# Side-chain replacements in a nanobody against a MerR family regulator

The starting design was a nanobody (VHH) that sat with its CDR2 and neighbouring framework against a bacterial MerR family transcriptional regulator. All structures and outcomes were computed, and none was tested experimentally.

Target sequence: MRGKRFLLARIREEEERQLALGELARLAETTEAMVREYCEMGLLGEEVREIGPDIRFDEGALFLVRRIEQLRIEYGVSASGAGLVLDLAARVEELEQEIRSLREALGR

Starting design: EVQLVESGGGLVQAGESLRLSCAASGSLFGVKSMGWYRQPPGKQREGVAAILSSGVKLYAESVKGRFAISKANAKNTVYLQMNSLRPEDTAVYYCKVKIGYRSYWGQGTQVTVSS

Numbering is sequential along each chain, and residues are the nanobody's unless assigned to the target. Lys57 and Tyr59 paired backbone to backbone with target Asp58 and Arg56, while Val56 and Leu58 lay on a largely hydrophobic surface. Ser33, Tyr37, Lys96 and Lys98 made polar contacts with an acidic patch formed by target Glu46, Glu47 and Glu50. Each variant was compared with its parent, the best design up to that point.

## p.Ser33Tyr, p.Lys57Thr and p.Tyr59Phe

According to the model, p.Ser33Tyr, p.Lys57Thr and p.Tyr59Phe together likely diminished binding greatly. No reliable pose emerged. Tyrosine may have been too bulky where Ser33 had hydrogen-bonded to target Glu47, but its effect was not isolated.

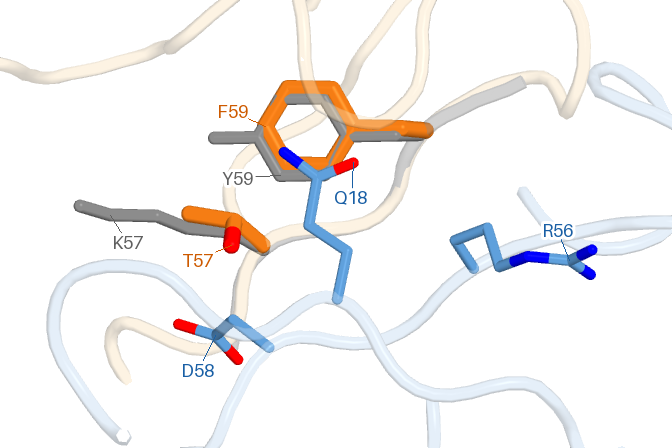
Replacements p.Lys57Thr and p.Tyr59Phe on the parent's pose, with old side chains gray, new ones orange, and target Gln18, Arg56 and Asp58 blue. These views use one predicted model apiece and draw its polar contacts as dashes; some don't hold up in repeat predictions, and the text doesn't count them.

## p.Leu52His

The replacement p.Leu52His seemed to hurt predicted binding. Histidine rested on target Gly45 as leucine had, so its polar ring may simply have suited that spot less well.

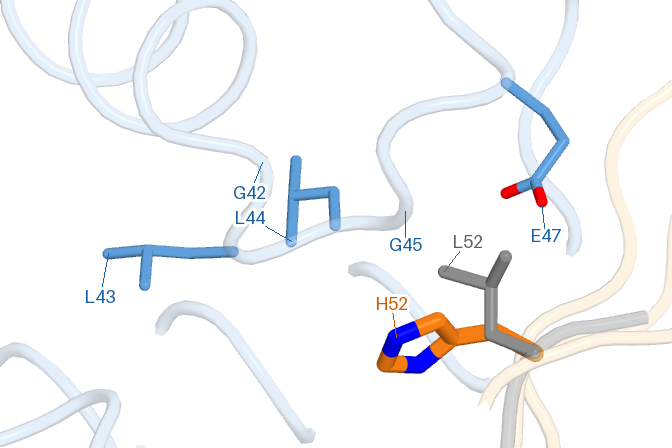
Replacement p.Leu52His near target Gly45 and Glu47.

## p.Leu52Val

Following p.Leu52Val, the nanobody was predicted to bind more strongly. Valine kept the contact with target Gly45, and Leu58 now also reached target Val48, suggesting that a shorter side chain let CDR2 settle closer. This variant became the parent.

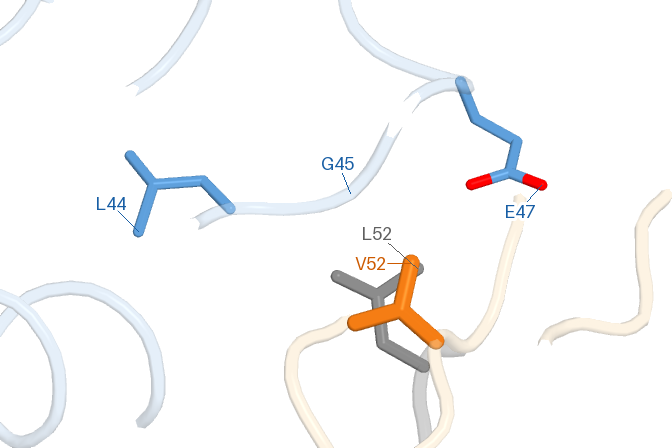
Replacement p.Leu52Val near target Leu44, Gly45 and Glu47.

## p.Ser33Arg, p.Val56Asn and p.Lys57Tyr

With p.Ser33Arg, p.Val56Asn and p.Lys57Tyr, affinity was expected to fall sharply. The complex could not be modelled confidently. One possible cause was polar asparagine where Val56 had touched the hydrophobic target residues Ala61 and Leu64.

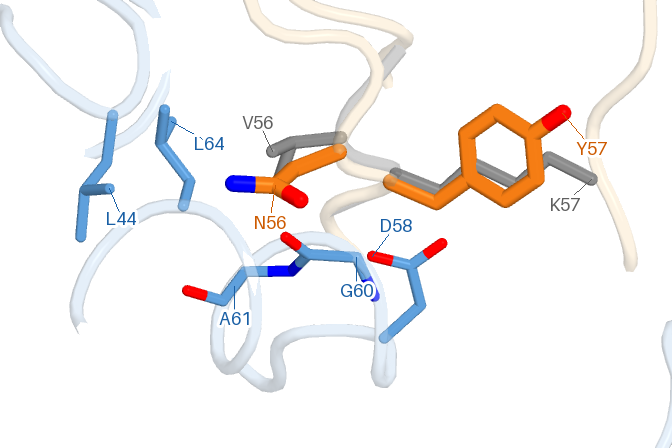
Replacements p.Lys57Tyr and p.Val56Asn on the parent's pose, near target Asp58, Ala61 and Leu64.

## p.Val52Arg and p.Lys98Tyr

The model indicated that p.Val52Arg with p.Lys98Tyr likely weakened binding severely. The pose was uncertain. In the parent, Lys98 formed salt bridges with target Glu46, Glu47 and Glu50, which tyrosine could not reproduce; arginine may also have crowded target Gly45.

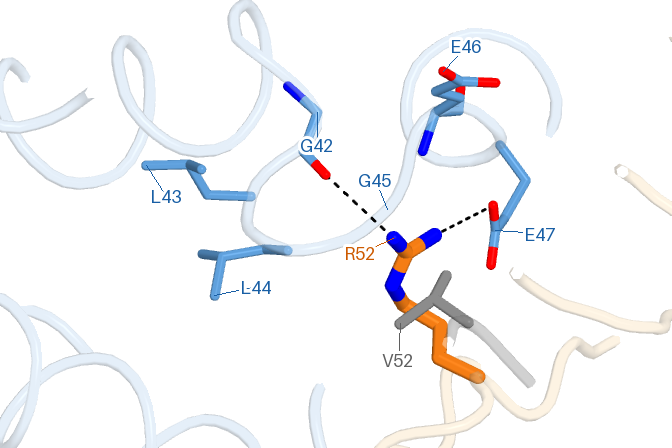
Replacement p.Val52Arg near target Gly45, Glu46 and Glu47.

## p.Ser54Thr and p.Tyr59Ala

The pair p.Ser54Thr and p.Tyr59Ala seemed hardly to matter for predicted binding. Thr54 rested on target Leu64, which serine had only grazed. Ala59 lost the contact with target Gln18 but kept the backbone hydrogen bond to target Arg56. These changes may have been minor or may have cancelled, and neither was retained.

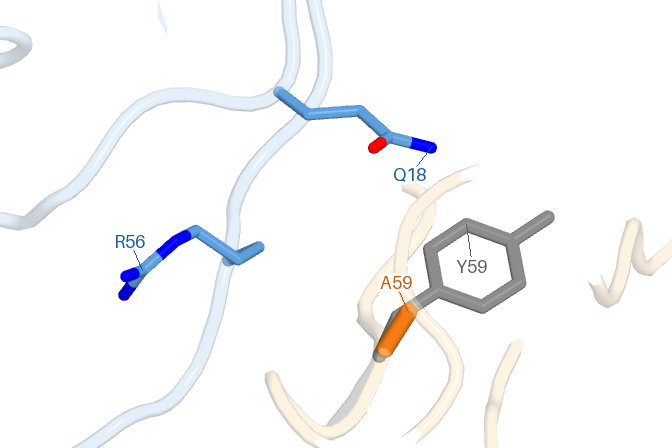
Replacement p.Tyr59Ala near target Gln18 and Arg56.

## p.Leu58Tyr and p.Tyr59Gln

After p.Leu58Tyr and p.Tyr59Gln, modelled binding was far weaker. The nanobody had no dependable placement. Leu58 had nestled among target Glu47, Val48, Ile55 and Phe57, where tyrosine may not have fitted, although Gln59 could also have contributed.

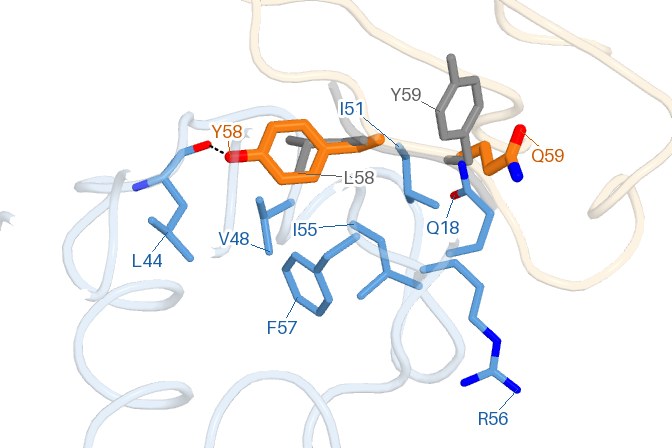
Replacements p.Leu58Tyr and p.Tyr59Gln near target Gln18, Val48, Ile55 and Phe57.

## p.Ser33Lys

With p.Ser33Lys, predicted affinity dropped steeply. The hydrogen bond to target Glu47 gave way to a salt bridge with target Glu46. Nanobody Gly47 and Val52 gained contacts with target Glu50 and Glu47, respectively, suggesting that the long side chain shifted the interface despite its complementary charge.

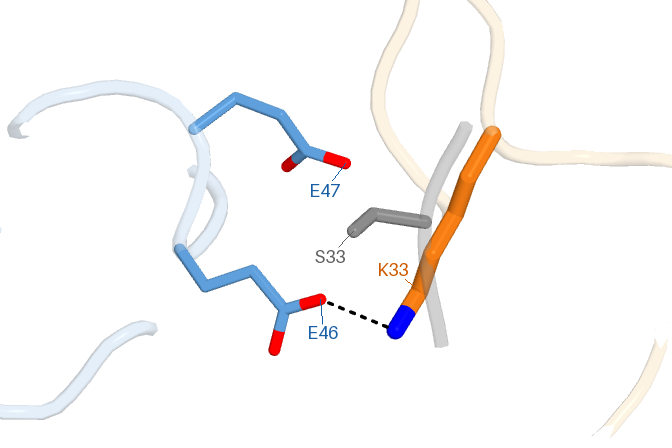
Replacement p.Ser33Lys near target Glu46 and Glu47.

## p.Val52Lys and p.Lys96Arg

By the model's account, p.Val52Lys with p.Lys96Arg likely diminished binding greatly. No convincing pose was found. Arginine preserved the charge that had paired Lys96 with target Glu50, so suspicion fell on the long lysine beside target Gly45, though neither replacement was tested alone.

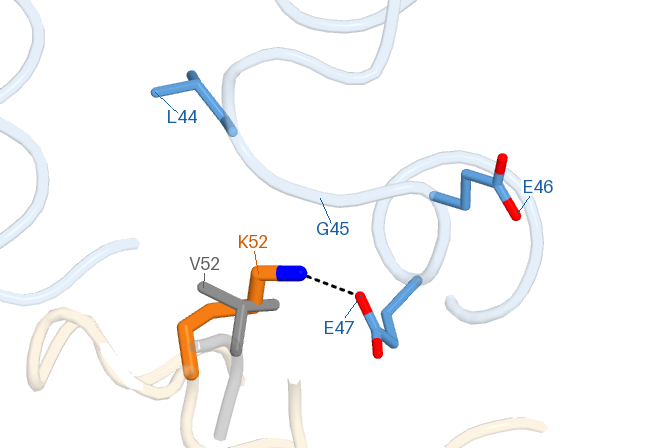
Replacement p.Val52Lys near target Gly45, Glu46 and Glu47.

## p.Ala50Ser, p.Tyr59Asp and p.Lys98Arg

Together, p.Ala50Ser, p.Tyr59Asp and p.Lys98Arg appeared to hurt predicted binding badly. Without a trustworthy pose, the cause remained open. Serine added polarity where Ala50 had touched target Glu47, and aspartate brought negative charge toward an already acidic target surface.

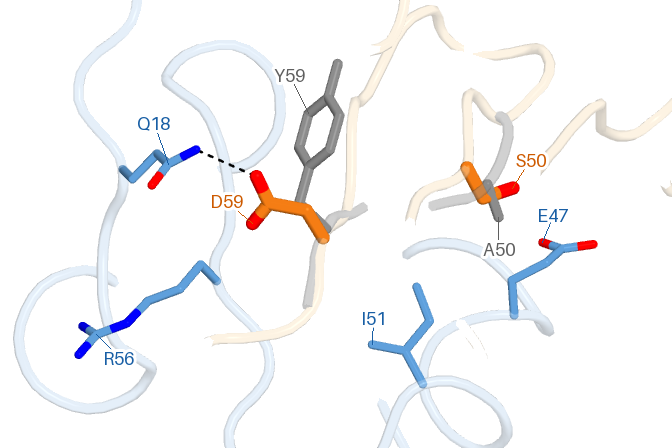
Replacements p.Tyr59Asp and p.Ala50Ser near target Gln18, Glu47, Ile51 and Arg56.

## p.Tyr59Arg

Following p.Tyr59Arg, the nanobody was predicted to bind about as strongly as before. Arginine kept the contacts with target Gln18 and Arg56 and added a salt bridge to target Glu16, perhaps offset by the cost of desolvating the charges. The parent was kept.

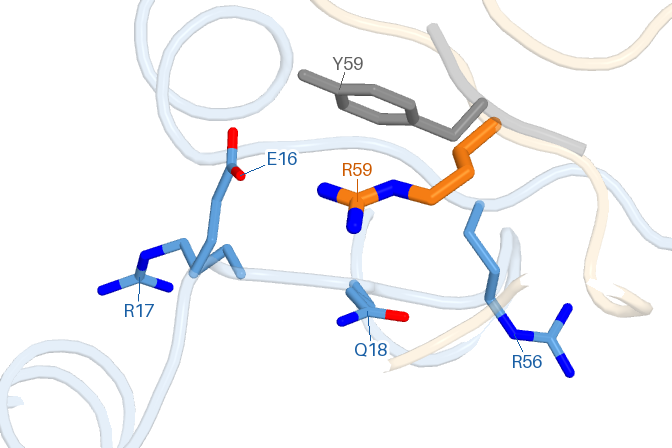
Replacement p.Tyr59Arg near target Glu16, Gln18 and Arg56.

## p.Ser33Phe, p.Leu58Val and p.Tyr59Arg

With p.Ser33Phe, p.Leu58Val and p.Tyr59Arg, affinity was expected to decrease. Phe33 touched target Glu47 without the former hydrogen bond, and Val58 no longer reached that residue. Among other rearrangements, Val56 left target Leu64 and Lys98 lost its bridge to target Glu46. Since p.Tyr59Arg alone was neutral, the other replacements were the likelier causes.

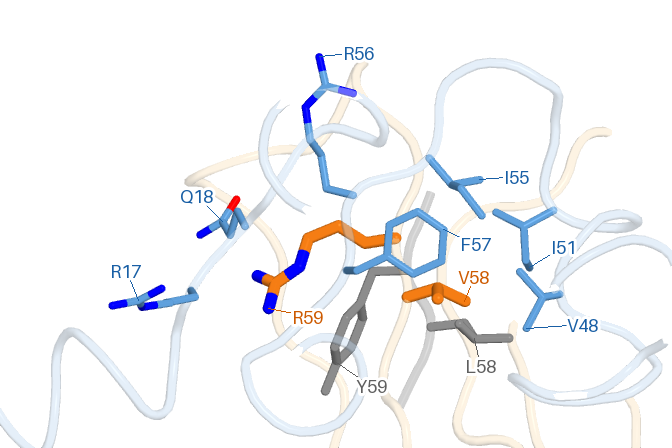
Replacements p.Leu58Val and p.Tyr59Arg near target Gln18, Val48, Ile55 and Phe57.

## p.Ser33Tyr, p.Val56Tyr and p.Lys57Thr

The model suggested that p.Ser33Tyr, p.Val56Tyr and p.Lys57Thr likely reduced binding greatly. The binding geometry was unresolved. Large rings replaced small side chains facing target Glu47, Ala61 and Leu64, making crowding a plausible explanation.

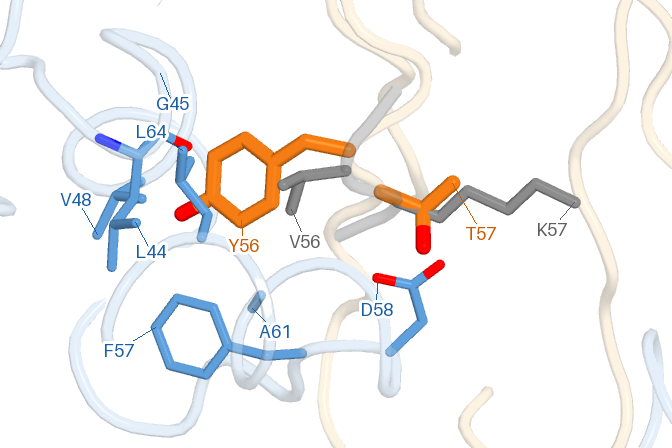
Replacements p.Val56Tyr and p.Lys57Thr on the parent's pose, near target Asp58, Ala61 and Leu64.

## p.Phe29Ser and p.Tyr59Phe

The pair p.Phe29Ser and p.Tyr59Phe seemed to help predicted binding. Phe29 had touched target Arg91 in the starting design, but neither it in this parent nor Ser29 made a stable contact. Phe59 met target Gln18 and Arg56 as tyrosine had. The contacts did not explain the gain, and both replacements were carried forward.

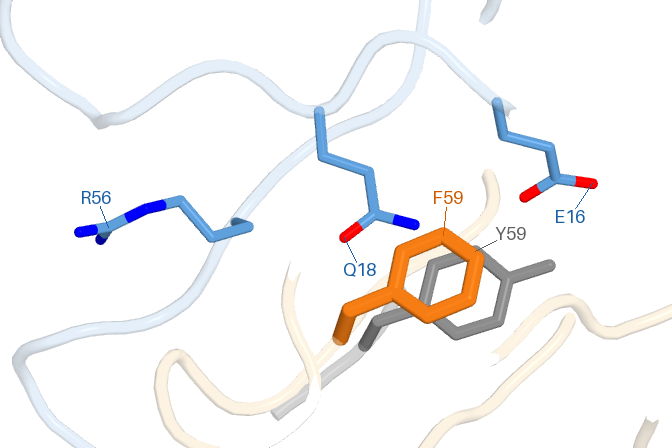
Replacement p.Tyr59Phe near target Glu16, Gln18 and Arg56.

## p.Val31Ile, p.Ser54Asn and p.Lys98Arg

After p.Val31Ile, p.Ser54Asn and p.Lys98Arg, modelled binding was stronger. Whereas Ser54 had brushed target Leu64, Asn54 hydrogen-bonded to the backbone of target Leu43. Val56 and Leu58 also gained contacts with target Leu44 and Ile51, respectively. Arg98 lay against target Glu46 and bridged only to target Glu47, while Ile31, like valine, made no lasting contact. Closer seating of CDR2 may have helped, but no single replacement could be credited. This variant became the parent.

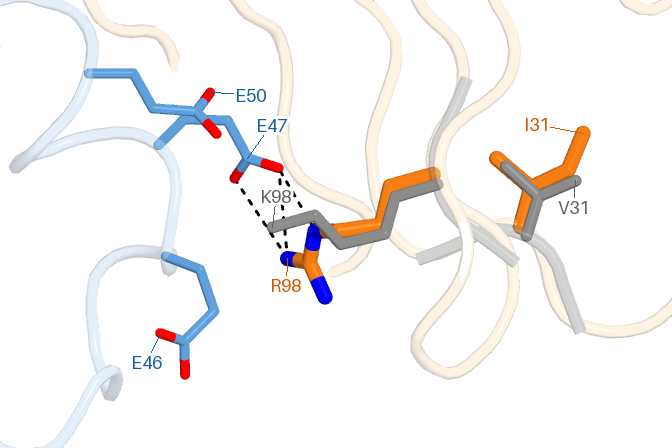
Replacements p.Lys98Arg and p.Val31Ile, with target Glu46, Glu47 and Glu50.

## p.Lys96Glu

With p.Lys96Glu, predicted affinity decreased. A salt bridge to target Glu50 was exchanged for a presumably repulsive charge near target Glu47 and Glu50. Ser33 and Tyr37 lost their packing against these glutamates, and new salt bridges from Arg98 apparently did not compensate.

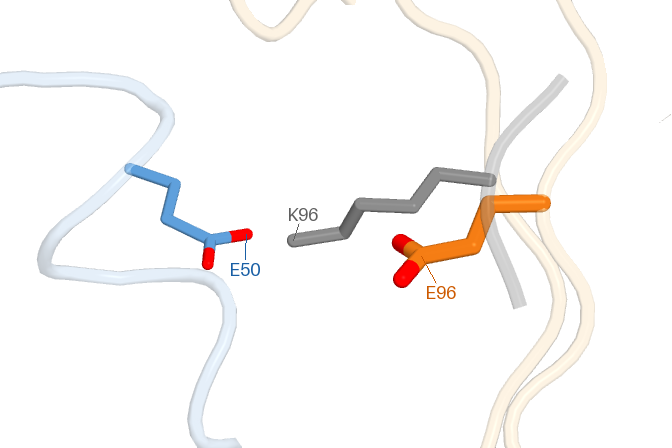
Replacement p.Lys96Glu near target Glu50.

## p.Val56Trp

According to the model, p.Val56Trp likely diminished binding. Tryptophan kept valine's contacts, reached target Gly60 and hydrogen-bonded to the backbone of target Leu44. However, Asn54 lost its bond to target Leu43, suggesting that the large ring displaced the adjacent loop.

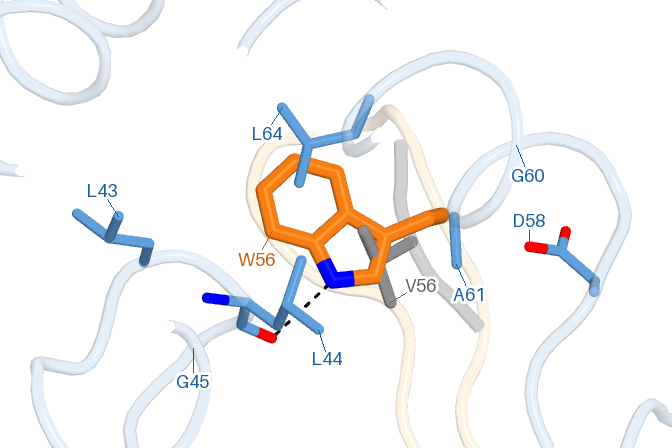
Replacement p.Val56Trp near target Leu43, Leu44, Gly60, Ala61 and Leu64.

## p.Leu58Ile

The replacement p.Leu58Ile appeared to hurt predicted binding. Isoleucine kept most of leucine's contacts but missed target Phe57, and Val56 parted from target Leu44. As the side chains are isomers, shape probably mattered beyond hydrophobicity.

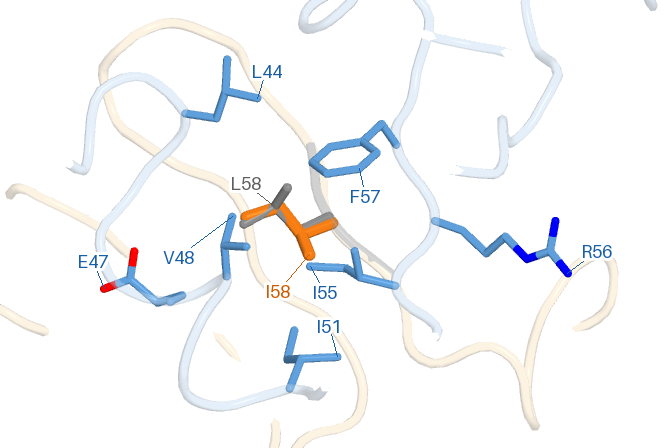
Replacement p.Leu58Ile near target Val48, Ile51, Ile55 and Phe57.

## p.Val52Met and p.Val56Thr

Following p.Val52Met and p.Val56Thr, the nanobody was predicted to bind far more weakly. Met52 lay on target Glu47 instead of Gly45. The more polar Thr56 touched target Gly60 and Ala61 but lost target Leu44 and Leu64, and Asn54 lost its bond to target Leu43. Either replacement could have unseated CDR2.

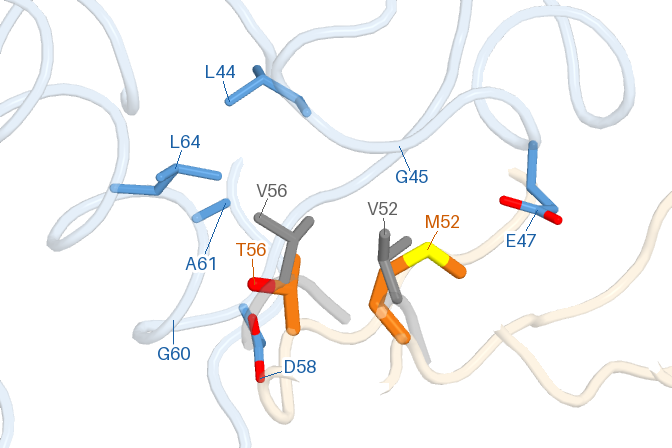
Replacements p.Val56Thr and p.Val52Met near target Gly45, Glu47, Ala61 and Leu64.

## The final design

The best design carried p.Phe29Ser, p.Val31Ile, p.Leu52Val, p.Ser54Asn, p.Tyr59Phe and p.Lys98Arg. Its interface was modelled confidently, and its predicted binding was far better than that of the starting design.

Final design: EVQLVESGGGLVQAGESLRLSCAASGSLSGIKSMGWYRQPPGKQREGVAAIVSNGVKLFAESVKGRFAISKANAKNTVYLQMNSLRPEDTAVYYCKVRIGYRSYWGQGTQVTVSS

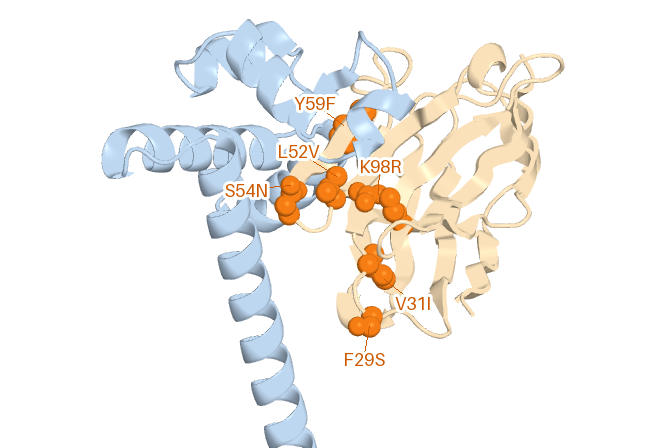
The final complex, with the target pale blue, the nanobody pale orange and side chains that differ from the start as orange spheres.

The predictions favored a CDR2 whose backbone at positions 57 and 59 paired with target Asp58 and Arg56, flanked by closely fitting aliphatic side chains. These were Val52 against target Gly45, Val56 against target Leu44, Ala61 and Leu64, and Leu58 among target Val48, Ile51, Ile55 and Phe57. Asn54 added a hydrogen bond, although its benefit was not isolated. Position 59 was more permissive, plausibly because its backbone did much of the work.

At the target's acidic patch, the favored designs kept a small hydrogen-bonding Ser33, the unvaried Tyr37, and positive charges at 96 and 98. The predictions argued against negative charge at 96, long or bulky side chains at 33, 52 and 56, and even a conservative replacement of Leu58. Extra contacts brought no predicted gain when they disturbed the surrounding fit.